The target was Dynein light chain roadblock-type 1.

Target sequence: MAEVEETLKRLQSQKGVQGIIVVNTEGIPIKSTMDNPTTTQYASLMHSFILKARSTVRDIDPQNDLTFLRIRSKKNEIMVAPDKDYFLIVIQNPTE

Starting nanobody, numbered sequentially along its chain: EVQLVESGGGLVQAGGSLRLSCVASGITLSHRLLAWYRQPPGNERDWVATIVAEMLFYADSVKGRFTVSRDNAKNTLYLQMNSLEPEDTATYYCWDFSSDIWGQGTLVTVSS

The two are predicted to dock like this:
């Protein structure tokens, strides 16, 4: 979809954004603003992580569900926003 | 069925303000990637702003004047438009990335 591609380009151009990756529910990257090795690495690792995060939230309270995951490190912040059809991964500068 | 309905458009003097609303049904808006677009009369649809989770992104032409927000309790996306200019005249649409669904639009007219 043309709007999807343009959205990724616009978000990538914003100050502080290092990369954006759209991953299907199976962990396969379907859109990315980053190179293939980086895309594959983030997609695989974050998919595994978010599945564990979701199960952890549900194990604590079966009536709950994960809506958002944020990982801040020395070099970046990784945000994962799960959706029914996709996981959106945004890598941004660690400020704030 | 997923539906997005915009409202809050109208006629306003240059320098004025309006707040647009986009109410969703059939989906829960929290944390989703949502965007505002606008279509000036006789022109192509232009991107205005995007919200995903807590991140906000704006077109250069509206940065500092427009603010996107989301009220999860009301399942509503907002566009606060300040310091309006005649060039902001357009039909404004909300858009949901995942479903690729558009609202029907709300007209904003800014008179000089």
């Amino acid at each position: 979809m043309a709007e999807v591609e343009e959205t990724l380009k616009r978000l990538q151009s914003q100050k502080g954004v290092q990369g954006i990756i759209v991953v299907n529910t199976e962990g396969i990257p379907i859109k990315s603003t980053m190179d293939n090795p980086t895309t594959t690495q983030y997609a695989s690792l974050m998919h595994s992580f978010i599945l564990k995060a979701r199960s952890t939230v549900r194990d604590i309270d079966p009536q709950n569900d994960l809506t958002f995951l944020r990982i801040r490190s020395k070099k970046n912040e990784i945000m994962v926003a799960p959706d029914k059809d996709y996981f959106l991964i945004v890598i941004q500068n660690p400020t704030e | 069925e997923v539906q997005l309905v915009e409202s809050g458009g109208g006629l306003v003097q240059a320098g004025g303000s309006l707040r647009l609303s986009c109410v969703a049904s059939g989906i829960t808006l929290s944390h989703r990637l949502l965007a505002w677009y606008r279509q000036p009369p006789g022109n192509e649809r232009d991107w205005v702003a995007t919200i995903v989770a807590e991140m906000l992104f704006y077109a250069d032409s509206v940065k500092g004047r427009f603010t996107v927000s989301r009220d999860n309790a009301k399942n509503t996306l907002y566009l606060q438009m300040n310091s309006l200019e005649p060039e902001d005249t357009a039909t404004y649409y909300c858009w949901d990335f995942s479903s690729d669904i558009w609202g029907q639009g709300t007209l904003v007219t800014v008179s000089s």

The structures and outcomes described here are predictions from a structural model, plausible but unverified by experiment.

The first step evaluated F97L, in the binder's CDR3, and the result was predicted to bind as tightly as the starting design. Leucine kept the contact that phenylalanine had made with V4, on a helix of the target. Meanwhile, binder L33 shifted from target T7 to L11, and binder S98 met target Y86. In this pose, a smaller hydrophobic side chain apparently served as well as the ring. The starting design remained the baseline.

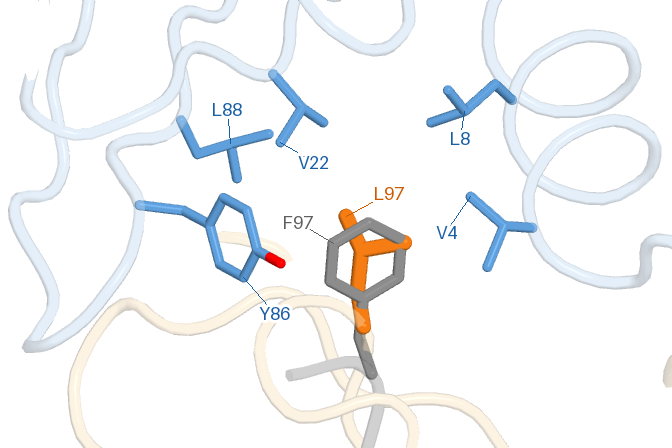
F97L near target V4, L8, V22, Y86 and L88, with the old side chain in gray, the new one in orange and target residues in blue. Each close-up shows one of several predicted models, with close polar atoms joined by dashes; the text follows the consensus of the predictions, so the two can differ.

Relative to the baseline, V52F in CDR2 was predicted to bind better. Valine had only grazed target M79 and L88, whereas phenylalanine lay against F68, L88 and V90, suggesting that the ring filled vacant hydrophobic space over the target's strands. Binder F97 also gained target L8 and L88, and binder L33 reached target L11. These gains seemed to outweigh the loss of binder M55's packing on target V90 and binder S98's hydrogen bond to target D83. The swap entered the baseline.

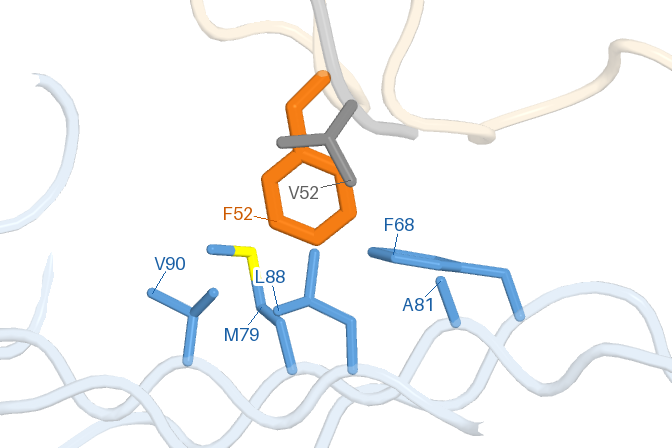
V52F among target F68, M79, A81, L88 and V90.

With S30M in CDR1, predicted binding held steady. Methionine, like serine, merely brushed T67 in a target loop, so its extra length found little use. Binder H31 gained a hydrogen bond to that threonine, while binder W95 lost its contact with target T7. The swap was set aside.

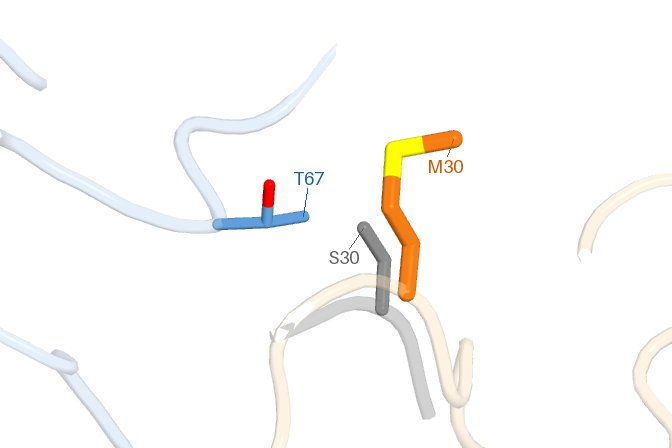
S30M beside target T67.

Compared with the baseline, S98T in CDR3 was computed to be about equivalent. Serine had rested against target D83, and threonine reached Y86 as well. An added methyl group buries little surface, perhaps too little to matter here, and serine stayed.

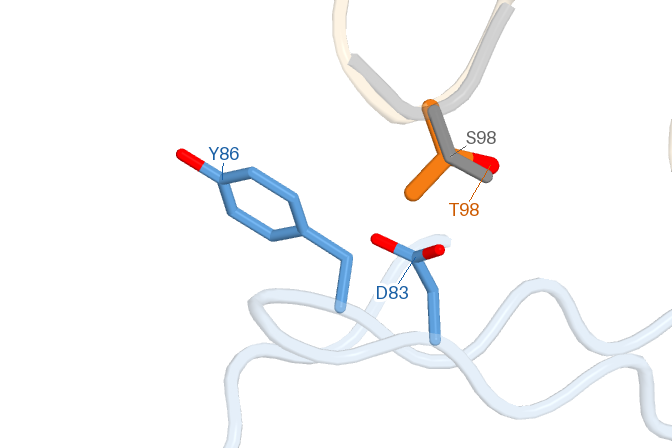
S98T with target D83 and Y86.

F97I pushed predicted binding downward. By now, the binder's F97 spanned the target's helical V4, T7 and L8 and its strand residues V22 and L88. Isoleucine held only V4 and T7, and binder W95 lost target T7. The shorter, branched side chain presumably could not reach across this hydrophobic patch. Leucine had been tolerated before V52F, when the ring had less packing to lose. F97 was retained.

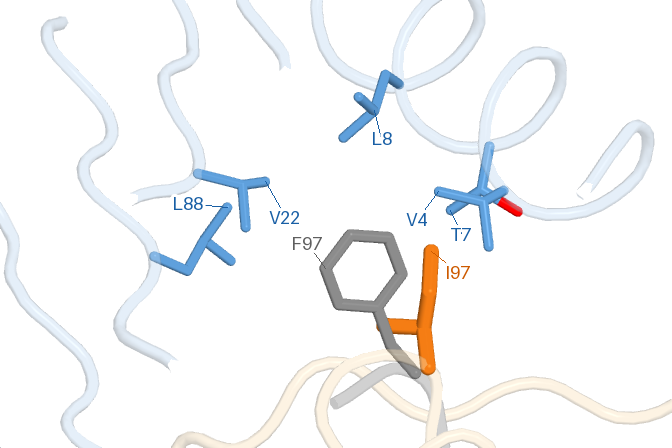
F97I among target V4, T7, L8, V22 and L88.

The next swap, S30N, neither raised nor lowered the modelled affinity appreciably. Asparagine made the same glancing contact with target T67 as serine. With polar and nonpolar replacements faring alike, binder position 30 looked peripheral, and the baseline stood.

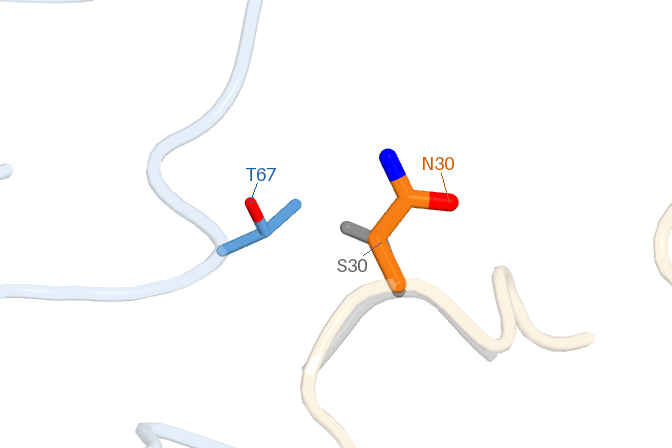
S30N beside target T67.

When R32G was evaluated in CDR1, it gave a looser predicted binder than the baseline. Arginine had formed a salt bridge with D83 in a target loop, and glycine made no lasting contact. Binder D96 also came close to that aspartate. An attraction thus appeared to give way to repulsion between acids, and the swap was dropped.

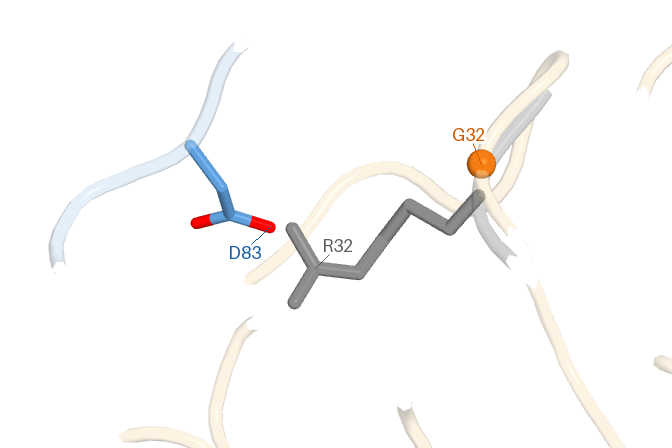
R32G opposite target D83.

Against the same baseline, A53K in CDR2 was expected to bind far worse. Lysine preserved alanine's packing on target F68 but brought a positive charge near target R70, the salt-bridge partner of binder E54. Repulsion was the likely cost, although binder W95 also slipped off target T7. Alanine was kept.

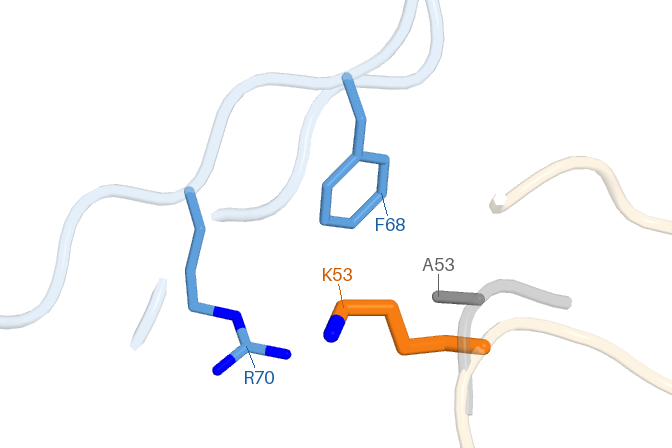
A53K near target F68 and R70.

With L33R+F57D, predicted binding worsened sharply. In the baseline, L33 of CDR1 had touched target T7, L11 and L88, and F57 of CDR2 had covered target L11 and Q14. The variant could not be placed reliably on the target, so its contacts were unknown. Burying charges against a largely nonpolar surface is costly, which may explain the result, but the effects of the two swaps could not be separated. Neither was kept.

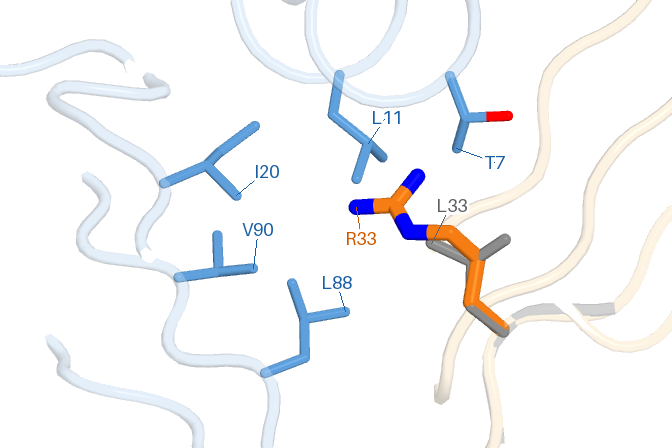
L33R, with the variant laid onto the earlier design's pose, near target T7, L11, I20, L88 and V90.

For A53V, the computed outcome was on a par with the baseline. Valine leaned on target F68 just as alanine had. The position evidently accepted a little neutral bulk without rewarding it, which suggested that lysine's trouble lay in its charge or length. The baseline was unchanged.

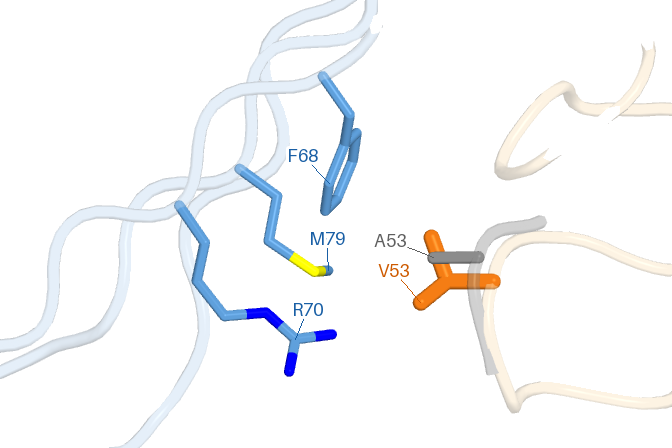
A53V near target F68, R70 and M79.

M55L, also in CDR2, moved predicted binding neither up nor down. Methionine had skimmed target M79, V90 and Q92, and leucine skimmed only M79 and Q92. Binder F52 picked up target M79 as binder L33 let go of target L88. Such light packing seemed indifferent to which hydrophobic side chain supplied it, and methionine stayed.

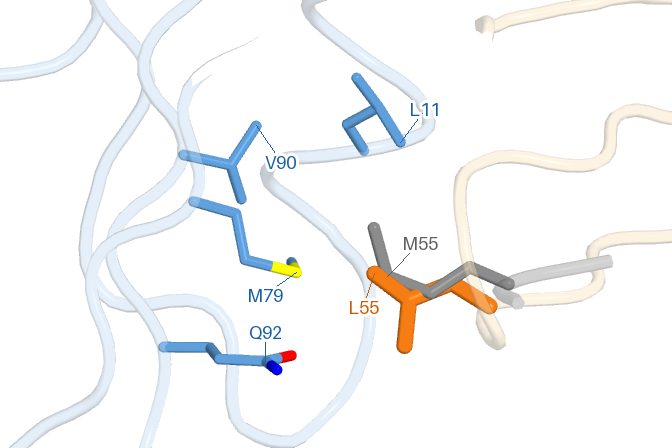
M55L near target L11, M79, V90 and Q92.

The pair L33Y+F97Y lowered the expected affinity greatly. The binder's L33 and F97 had both fitted against target T7 and L88, with L33 extending to L11 and F97 to V4, L8 and V22. No dependable binding pose emerged for the tyrosines. A bulkier ring at 33 may have crowded the interface, or a hydroxyl at 97 may have lacked a partner, but neither swap was tested alone. Both were discarded.

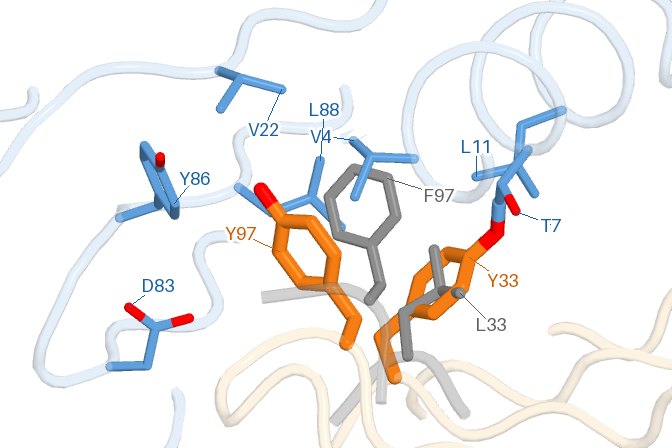
L33Y+F97Y among target V4, T7, L11, V22, D83, Y86 and L88.

Evaluating R32Y yielded a much looser predicted binder than the baseline. Tyrosine gave up the salt bridge to target D83 and instead lay along A81, P82, D83 and L88. The rest of the interface shifted: binder Y37 formed a hydrogen bond to target T7 and binder T50 met target L11, but binder H31 lost target F68 and binder L33 lost target T7 and L11. As with glycine, the missing positive charge probably mattered, and here the ring may also have displaced its neighbours. R32 remained.

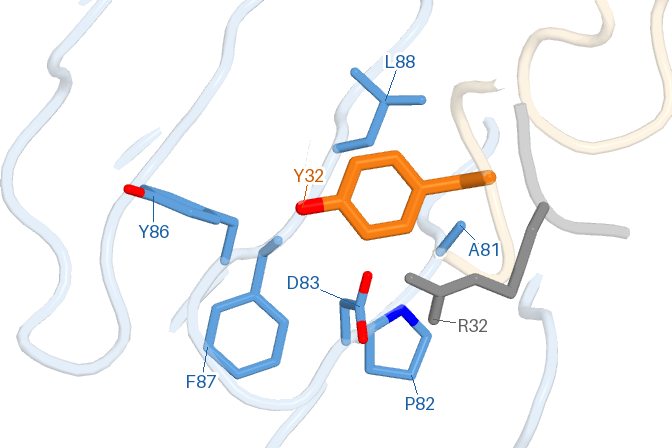
R32Y beside target A81, P82, D83, Y86, F87 and L88.

Relative to the baseline, S99R in CDR3 was predicted to bind better. Serine had made no persistent contact, whereas arginine reached target D83, packing against it and forming a salt bridge. A carboxylate can engage more than one positive partner, so R99 plausibly reinforced the attraction already supplied by binder R32. The swap was carried forward.

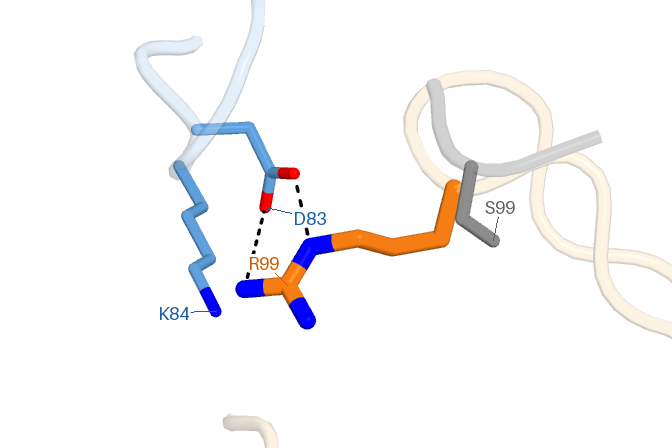
S99R near target D83 and K84.

With F57I, predicted binding improved. Isoleucine kept the ring's contacts with target L11 and Q14 and added R10, whose long side chain offers some nonpolar surface. Binder F52 gained target M79, and binder M55 gained target V17. The more compact residue may have let CDR2 settle closer to the target, and it joined the baseline.

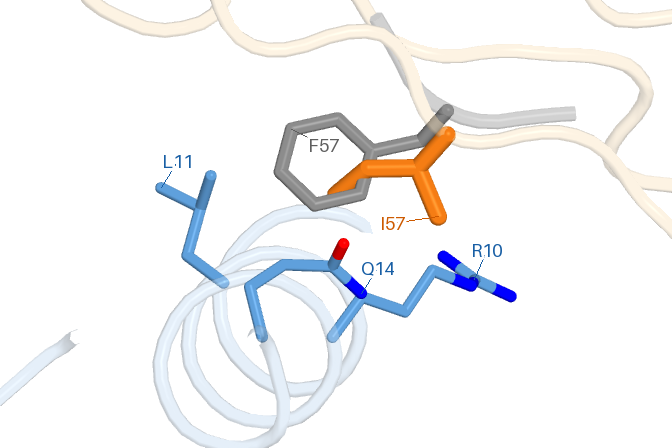
F57I against target R10, L11 and Q14.

Compared with this baseline, S30M+S98I was computed to bind better. Where S98 had touched only target D83, isoleucine also reached V22 and Y86, extending the hydrophobic packing beside binder F97. M30 grazed target T67, with which S30 had no steady contact in this baseline. Binder H31 formed a hydrogen bond to target T67, while binder I57 drew away from target R10 and L11. Since S30M alone had been neutral in an earlier baseline, I98 was the likelier contributor, though it was never tested by itself. Both swaps were kept.

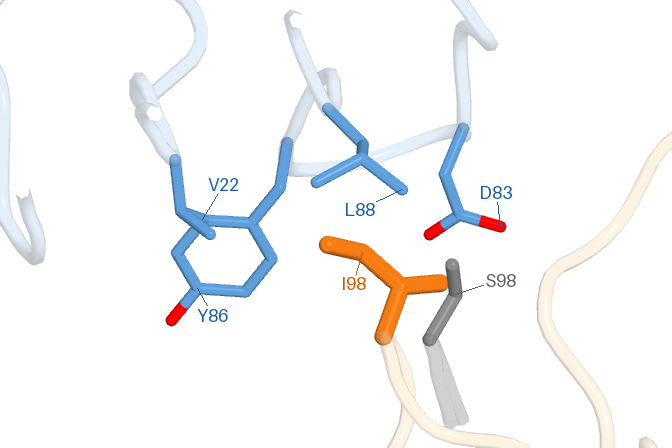
S98I among target V22, D83, Y86 and L88.

I57M took predicted binding no further in either direction. Isoleucine now touched only target Q14, and the longer methionine recovered R10 and L11. The contacts did not explain why this brought no gain, and isoleucine was retained.

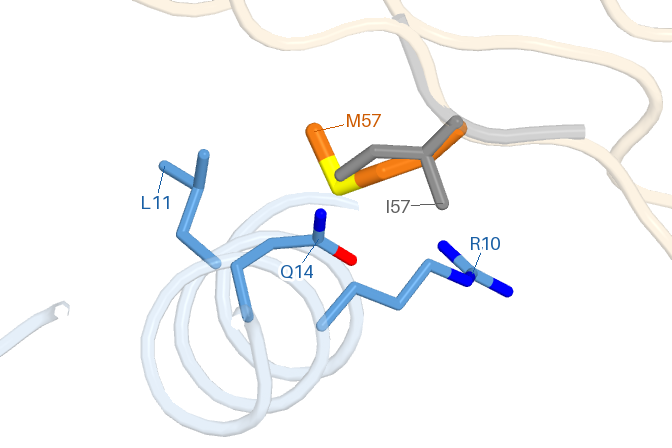
I57M against target R10, L11 and Q14.

The best design carried S30M+V52F+F57I+S98I+S99R. It was predicted to bind far better than the starting nanobody, with a well-defined modelled interface.

Final sequence: EVQLVESGGGLVQAGGSLRLSCVASGITLMHRLLAWYRQPPGNERDWVATIFAEMLIYADSVKGRFTVSRDNAKNTLYLQMNSLEPEDTATYYCWDFIRDIWGQGTLVTVSS

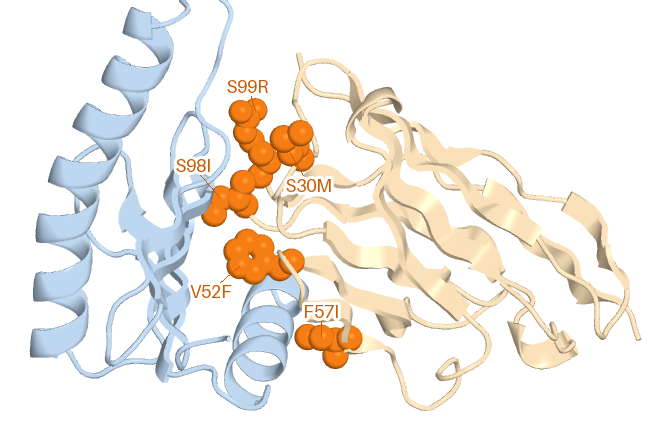
The whole final complex, with the target in pale blue, the binder in pale orange and side chains that differ from the start as orange spheres.

The predictions favored a binder that filled the hydrophobic surface spanning the target's helix and strands. Phenylalanine at binder position 52 covered target F68, M79, L88 and V90, another at 97 reached from target V4 and L8 to V22 and L88, and binder L33 lay on target T7, L11 and L88. Isoleucine at binder position 98 probably extended this packing to target Y86, while at 57 isoleucine outdid phenylalanine and was matched by methionine. The binder's W47, W95 and W102, never varied, lined the target helix.

Around this core, the predictions favored complementary charge: binder arginines at 32 and 99 facing target D83, with the unvaried binder E54 paired to target R70. Binder position 53 suited a small neutral side chain, while 30 and 55 tolerated the swaps tried. The changes to avoid were replacing R32, putting a positive charge at 53 near target R70, and shortening F97 to isoleucine once the ring was fully engaged. Charges at 33 and 57 and tyrosines at 33 and 97 were also strongly disfavored, though they were tested only in pairs.